# Swapping nanobody residues against ribosomal protein bS6

A methionine on a β-strand lay at the centre of the modelled binding site, among hydrophobic neighbours edged with charged residues. The target was small ribosomal subunit protein bS6 from Bartonella quintana, and the binder was a nanobody.

Target sequence: MALYEHIFLARQDIAPQQVDELLSLYKSVIEAHGGKVGRVENWGLRPLAYRIRKNRKAYYVLINIDAPATAIAEVERQMHINEDILRYMTVRVEKHEKEKSAMFSRLDRNGHIGLDEERSRSSRRQREDVIEGVEL

Starting nanobody: EVQLVESGGGLVQPGRSLTLSCAASGFTVGDYAMGWYRQAPGKQRELVAAILDGLTRYADSVKGRFTISRDNAKNSIYLQMNSLRPEDTALYYCARMPTTGYGSGYTVWGQGTQVTVSS

Predicted starting complex, target first:
């Protein structure tokens, strides 16, 4: 048993309800392998820093998981072949944060805001501001 | 010919900084989740830092001290390691993490670069 943070990105053209279905699917897989899902952060549809398979946005979901490594392996195997999943990443951690993820905490700055958000690329033609992926 | 080549390791004193580099070839780093792992003698390889798109994640033991970054123009990722401690001593590996699509269901590893933190 170990603690994980798992992030997946789902393609932009599915409905929010389909993201919830993906969450339910993977939660069931984790539970079937003796794991437990803790806090889930559904960040909704957000700009990507780089296009992935022609998507400029993706649904971002973070999941706290307490599970055997076999549960993680099976979730990743299923995500690998799921056409609605663009990317995923699992990080082993020593504890789950009780607050929002560090990404939300850093959202406010620096154009790594991929999250602050909605400063995506407003086509307002700002000069240097767009260099850093701070597309507003 | 997917390759990852790490560099920048070395011997440093506690409290100092070091920057690791990983040059990628055969693929575009921005298209994948990328990570730095480390393995100390007698221990399992562990994830240190990861970057997916604009999101970064860190092992608890390095939060606030290490920073992963990506430079798409050089097709490279970096690990800035500040306030180094003896327990950071390990062989550090660059990795392309698994994702969806052909030929991407496996982690791709570099050869590793040694970091030794000692007085």
């Amino acid at each position: 048993m170990a603690l994980y943070e798992h992030i997946f990105l789902a393609r932009q053209d599915i409905a929010p309800q389909q993201v919830d279905e993906l969450l339910s699917l993977y939660k069931s897989v984790i539970e079937a392998h003796g794991g437990k899902v803790g806090r889930v952060e559904n960040w909704g549809l957000r700009p990507l820093a780089y296009r992935i398979r022609k998507n400029r946005k993706a649904y971002y979901v973070l999941i706290n998981i307490d599970a055997p490594a076999t549960a993680i392996a099976e979730v990743e195997r299923q995500m690998h072949i799921n056409e609605d999943i663009l990317r995923y990443m699992t990080v082993r951690v020593e504890k789950h944060e009780k607050e929002k993820s560090a990404m939300f905490s850093r959202l406010d700055r620096n154009g790594h805001i991929g999250l602050d958000e909605e400063r995506s690329r407003s086509s307002r033609r700002q000069r240097e501001d767009v260099i850093e992926g701070v597309e507003l | 010919e997917v390759q990852l080549v790490e560099s920048g390791g070395g011997l440093v004193q506690p409290g100092r900084s070091l920057t690791l580099s990983c040059a990628a070839s055969g693929f575009t780093v921005g298209d994948y989740a990328m990570g730095w792992y480390r393995q100390a003698p007698g221990k399992q390889r562990e994830l240190v830092a990861a970057i997916l798109d604009g999101l970064t994640r860190y092992a608890d033991s390095v939060k606030g001290r290490f920073t992963i970054s990506r430079d798409n123009a050089k097709n490279s990722i970096y690990l800035q390691m500040n306030s180094l401690r003896p327990e950071d001593t390990a062989l550090y590996y660059c990795a392309r993490m698994p994702t969806t699509g052909y030929g991407s269901g496996y982690t791709v590893w570099g050869q590793g670069t040694q970091v030794t933190v000692s007085s």

All structures were computed, and each change in binding reflects how a prediction model rated that variant's interface, with nothing measured. Residues are numbered sequentially along each chain, without an antibody numbering scheme. Each round altered the parent sequence, meaning the best nanobody up to that point.

## Round 1

Methionine went in place of Arg57, a CDR2 residue that formed a salt bridge with target Glu5 and touched Val91. Predicted binding was reduced, and the swap was dropped. The model could not place this variant reliably, so the charge pair may have helped anchor the nanobody.

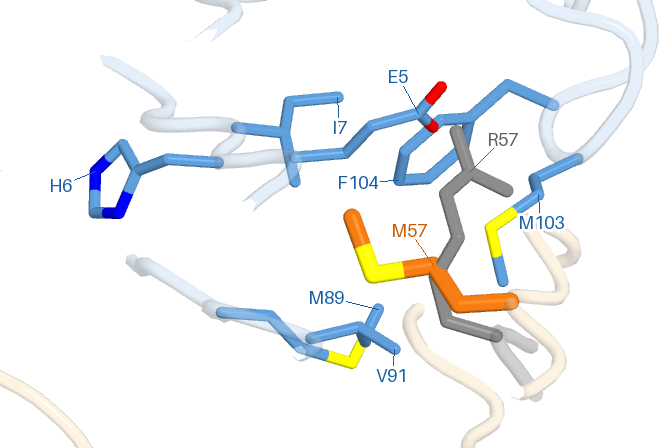
Methionine (orange) in place of Arg57 (gray), with target residues in blue, including Glu5 and Val91. In every panel, a dashed line is a polar contact in that particular model; the text goes by what most predictions agree on, which may be fewer bonds.

## Round 2

In CDR1, isoleucine was tried in place of Gly30, which only grazed target Tyr50. Predicted affinity rose sharply, and this became the parent sequence. Ile30 rested against Tyr50, probably giving the aromatic ring a hydrophobic partner that glycine could not supply. The pose also shifted, rearranging the hydrogen bonds of binder Thr100.

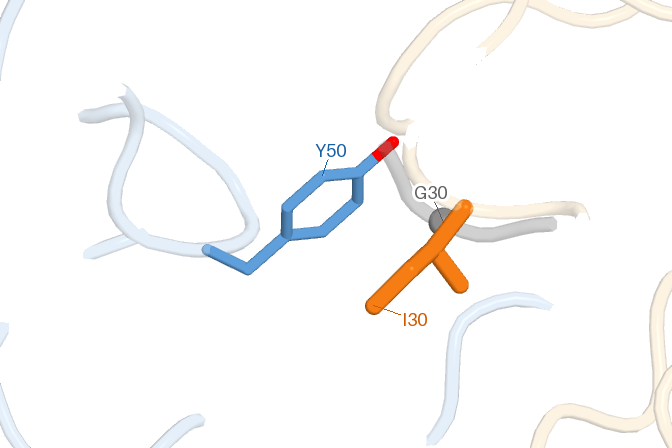
Isoleucine in place of Gly30, beside target Tyr50.

## Round 3

Alanine was put in place of Gly54, a CDR2 residue in faint contact with target Ala49 and Asp129. Predicted binding was essentially unchanged, and the parent sequence stayed. Ala54 touched target Ile113 and made a backbone hydrogen bond with Leu107, but CDR3 lost hydrogen bonds in the shifted pose, perhaps cancelling the gain.

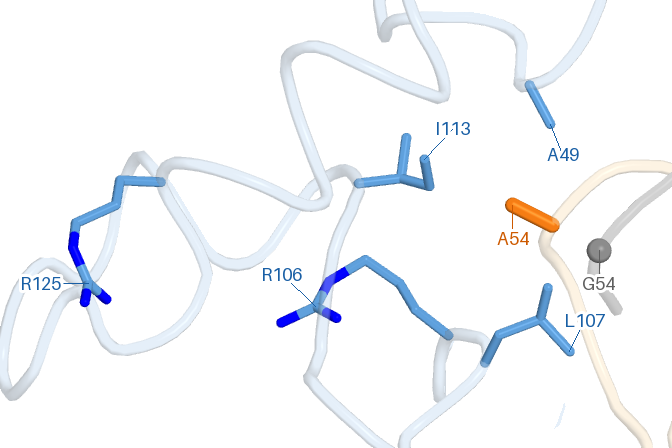
Alanine in place of Gly54, with target Ala49, Leu107 and Ile113.

## Round 4

This round placed histidine at CDR3 position 104, in place of a serine that brushed target His80. The variant came out about level in the prediction and was set aside. His104 met target Ala73 and hydrogen-bonded to Glu76, while other CDR3 contacts with Met89 and Arg87 disappeared, suggesting an even trade.

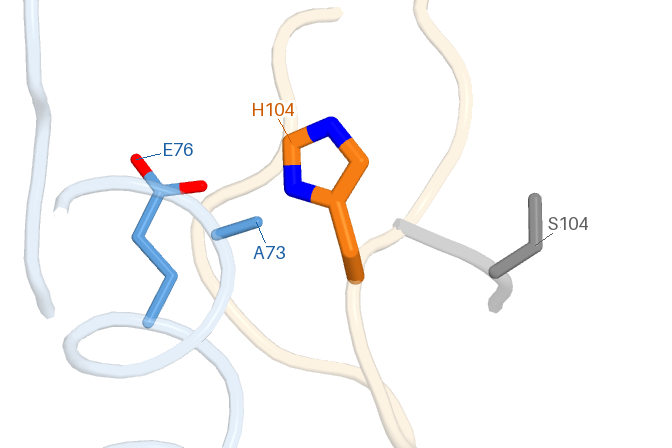
Histidine in place of Ser104 near target Ala73 and Glu76, with the old binder overlaid on the new pose.

## Round 5

Tyrosine went in place of Leu55, which lay in CDR2 against target Trp43, Tyr60 and Leu107. The result was a better predicted binder and became the parent sequence. Tyr55 contacted target Ile7, Trp43, Leu62, Met89 and Met103, and hydrogen-bonded to Glu5. Its ring probably filled this hydrophobic patch while its hydroxyl suited the acidic edge.

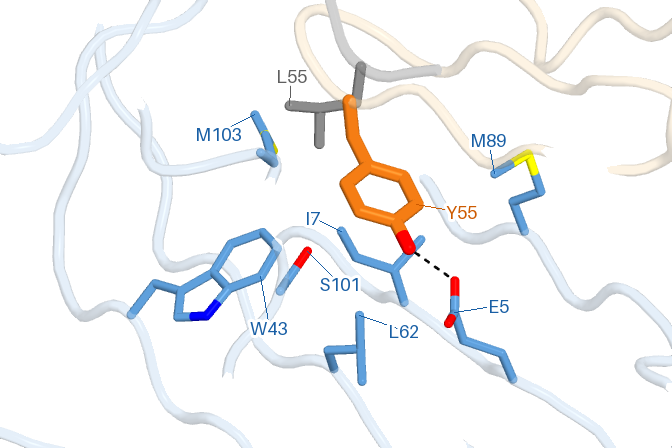
Tyrosine in place of Leu55, among target Glu5, Ile7, Trp43, Leu62 and Met89.

## Round 6

Proline was tried in place of Gly103, a CDR3 residue that scarcely reached target His80. Predicted affinity held steady, so the parent sequence was retained. Pro103 found no consistent partner, suggesting that this position contributed little directly.

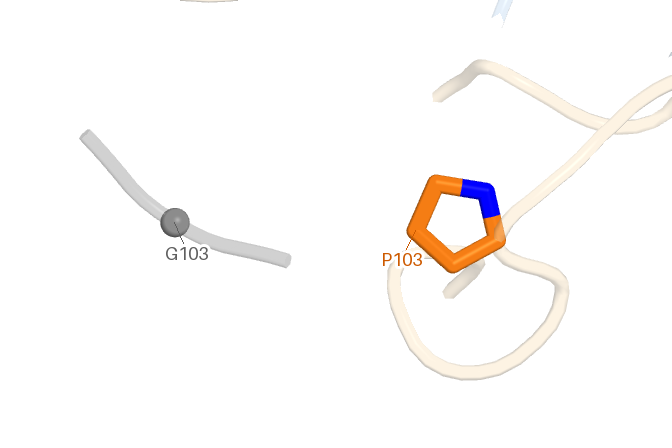
Proline in place of Gly103, with the old binder overlaid on the new pose and no target residue close enough to draw.

## Round 7

Three swaps came together: isoleucine in place of Ala50, lysine in place of Tyr55 and leucine in place of Thr99. Ala50 had touched target Met89, Tyr55 had occupied the Trp43 patch, and Thr99 had engaged target His80, Arg87 and Tyr88. The combination scored far below the parent sequence and was discarded.

The nanobody adopted a different pose, with Ile50 and Lys55 against Ile131 near the target's C-terminus. Disruption of the hydrophobic centre was a plausible cause, though this round could not separate the swaps.

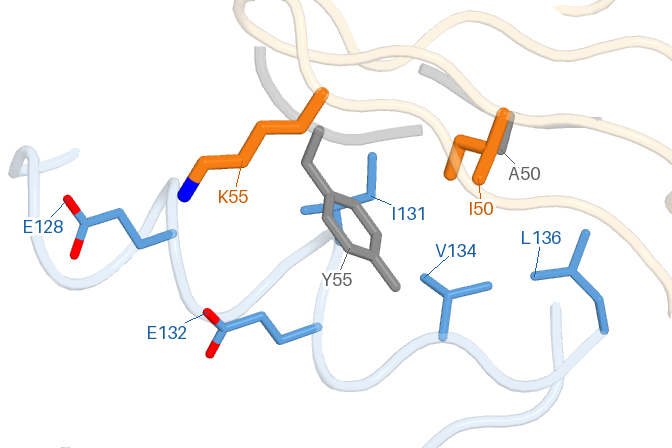
Lysine in place of Tyr55 and isoleucine in place of Ala50 near target Ile131 and Val134, with the old binder overlaid on the new pose.

## Round 8

Glycine returned in place of Ile30, which had leaned on target Tyr50. Predicted affinity fell, and isoleucine was kept. Gly30 made no lasting contact, supporting the inference that a side chain against Tyr50 was useful.

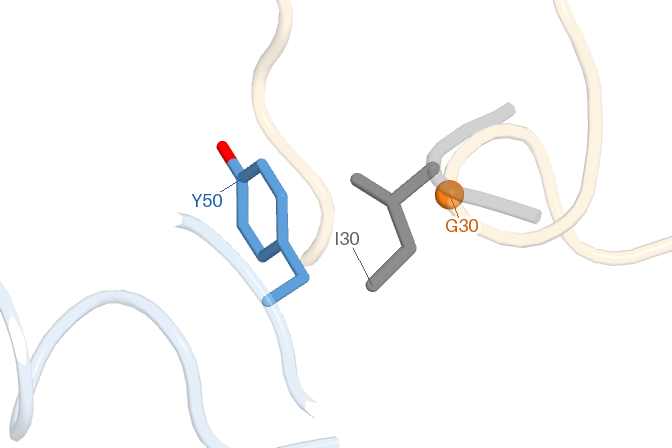
Glycine in place of Ile30, with target Tyr50.

## Round 9

In CDR3, serine went in place of Gly101, which lightly touched target His80. The prediction hardly moved, and the swap was not kept. Ser101 sat more firmly against His80, but neighbouring binder residues both gained and lost contacts, apparently without net benefit.

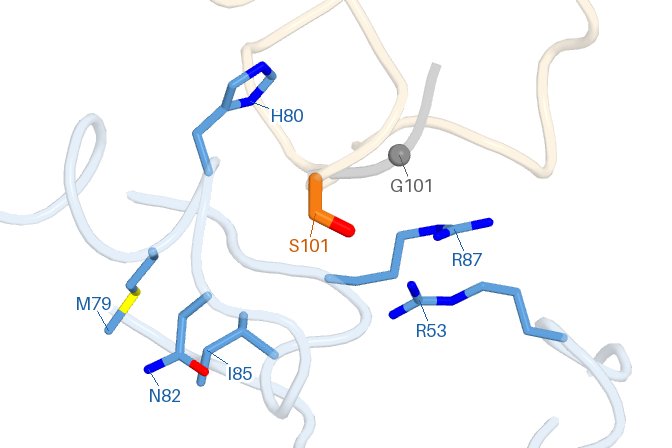
Serine in place of Gly101, with target His80, Ile85 and Arg87.

## Round 10

This variant carried leucine in place of Tyr55, serine in place of Thr99 and glycine in place of Ser104. Tyr55 had linked target Glu5 with the hydrophobic patch, Thr99 had contacted target His80, Arg87 and Tyr88, and Ser104 had skimmed His80. Predicted binding was greatly reduced, leaving the parent sequence as it was.

Leu55 retained target Trp43 but lost Glu5, Ile7, Leu62 and Met89. Ser99 kept only the backbone bond to His80, which Gly104 still skimmed. Round 5 suggested that losing tyrosine contributed, although the other swaps may have added to the cost.

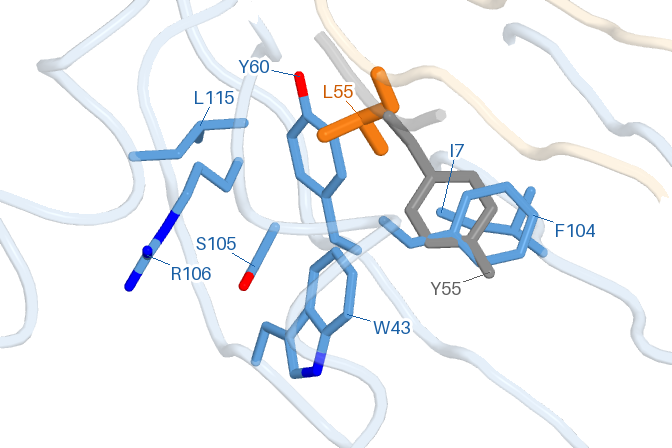
Leucine in place of Tyr55, with target Trp43, Tyr60 and Phe104.

## Round 11

Valine alone was put in place of Tyr55, the partner of target Glu5 and the Trp43 patch. It came out far behind in the prediction and was rejected. In a shifted pose, Val55 touched only target Phe104. Hydrophobicity alone seemed insufficient, since valine lacks both the reach and the hydroxyl of tyrosine.

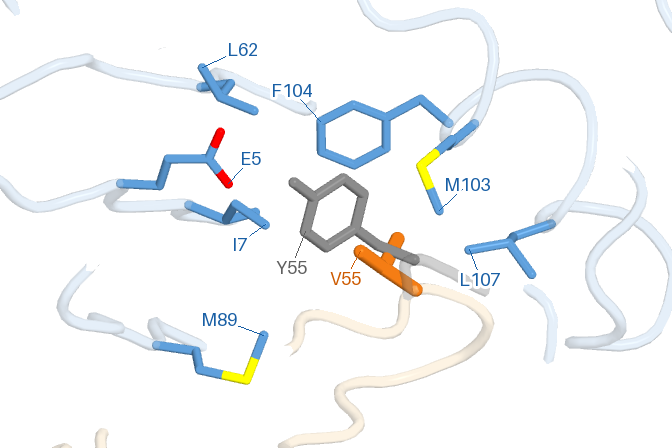
Valine in place of Tyr55, with target Glu5, Met89 and Phe104.

## Round 12

Isoleucine went in place of Asp53, a CDR2 residue that touched target Leu48 and hydrogen-bonded to Tyr60 and the backbone of Ala49 and Tyr50. Predicted binding was about the same, and aspartate stayed. Ile53 nestled against target Leu48, Ala49, Tyr50 and Ile52, bonding to Tyr60 through its backbone. Hydrophobic contact may have compensated for the lost hydrogen bonds.

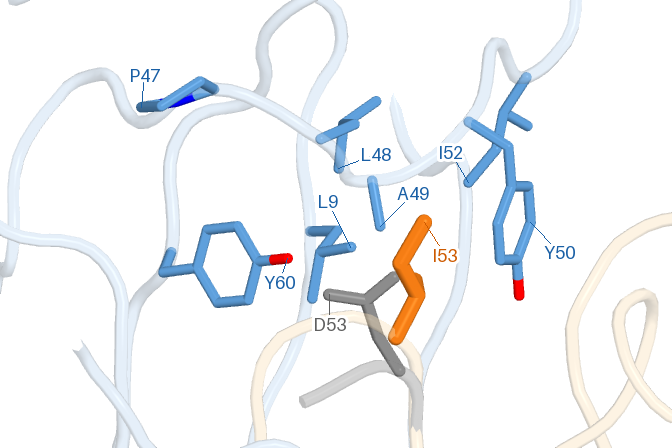
Isoleucine in place of Asp53, with target Leu48, Ala49, Tyr50, Ile52 and Tyr60.

## Round 13

Lysine was tested by itself in place of Tyr55, which bonded to target Glu5 and covered the patch around Trp43 and Met89. This was a much poorer predicted binder, so tyrosine remained. No reliable pose emerged. Although lysine could in principle pair with Glu5, its flexible, charged side chain probably suited the hydrophobic surroundings poorly.

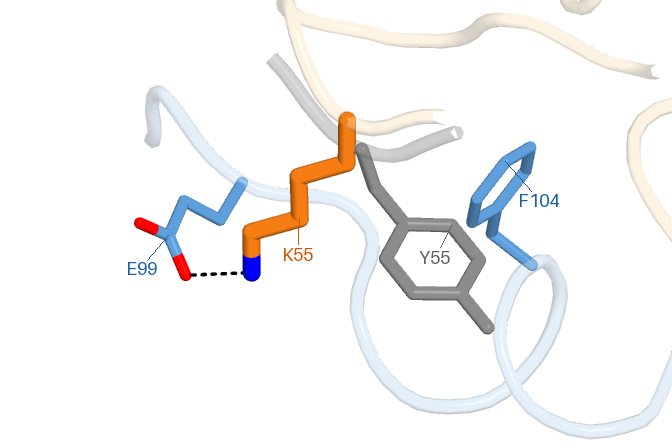
Lysine in place of Tyr55 near target Glu99 and Phe104, with the old binder overlaid on the new pose.

## Round 14

In CDR1, leucine was tried in place of Asp31, which held target Arg87 through a salt bridge and a backbone hydrogen bond. The variant scored below the parent sequence and was dropped. Leu31 preserved the backbone bond, making the missing charge pair the likely cause.

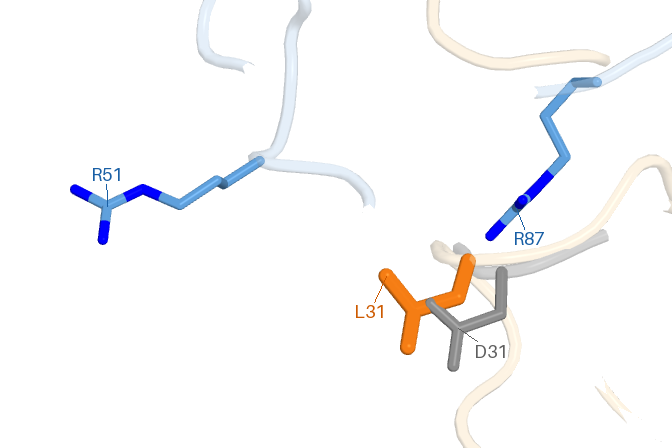
Leucine in place of Asp31, with target Arg51 and Arg87.

## Round 15

Alanine went in place of Gly54, aspartate in place of Met97 and serine in place of Thr99. Gly54 had grazed target Ala49, Tyr60 and Met103, Met97 had rested on target Met89, and Thr99 had engaged target His80, Arg87 and Tyr88. Predicted binding was slightly improved, and all three swaps were carried forward.

Ala54 kept the same faint contacts, and Asp97 had no steady partner. In the shifted pose, Ser99 hydrogen-bonded to target Glu76 and paired backbones with Thr90, while binder Pro98 reached Met89. This resettling of CDR3 may explain the small gain, but no single swap could be credited.

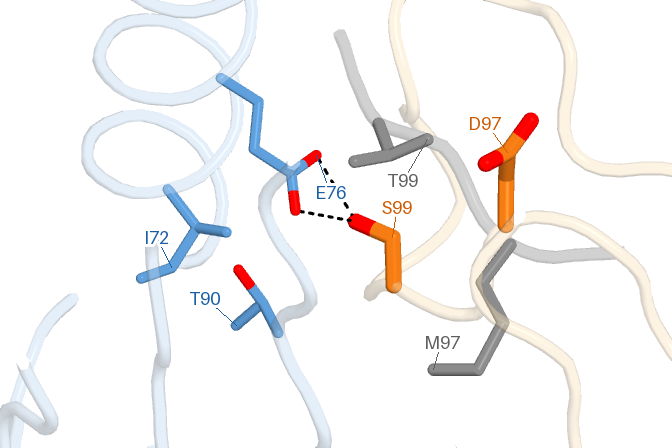
Serine in place of Thr99 and aspartate in place of Met97, with target Ile72, Glu76 and Thr90 and the old binder overlaid on the new pose.

## What the predictions favored

The best design came from round 15 and scored far above the start. It carried Ile30, Ala54, Tyr55, Asp97 and Ser99, and its interface was predicted with confidence.

Final nanobody: EVQLVESGGGLVQPGRSLTLSCAASGFTVIDYAMGWYRQAPGKQRELVAAILDAYTRYADSVKGRFTISRDNAKNSIYLQMNSLRPEDTALYYCARDPSTGYGSGYTVWGQGTQVTVSS

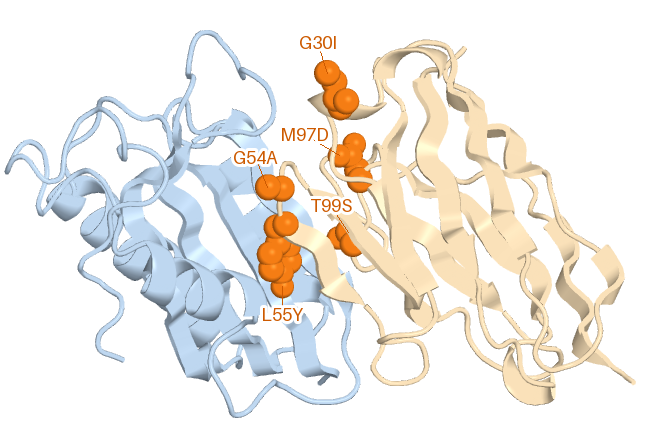
The final complex, with the target pale blue, the binder pale orange and side chains that differ from the start as orange spheres.

The predictions favored tyrosine at binder position 55, spanning the target's hydrophobic strand surface and Glu5, and a hydrophobic side chain such as isoleucine at position 30 against target Tyr50. Binder Ala33, Ala50, Leu52 and Pro98 surrounded target Met89, though none was tested alone. Around this centre, the preferred charges were acidic at binder position 31, facing target Arg87, and basic at 57, facing Glu5.

Binder position 53 accepted either aspartate or isoleucine, and single swaps at 54, 101, 103 and 104 made little difference. The changes to avoid, according to the predictions, were glycine at 30, removal of either of those salt bridges, and an aliphatic residue or lysine at 55.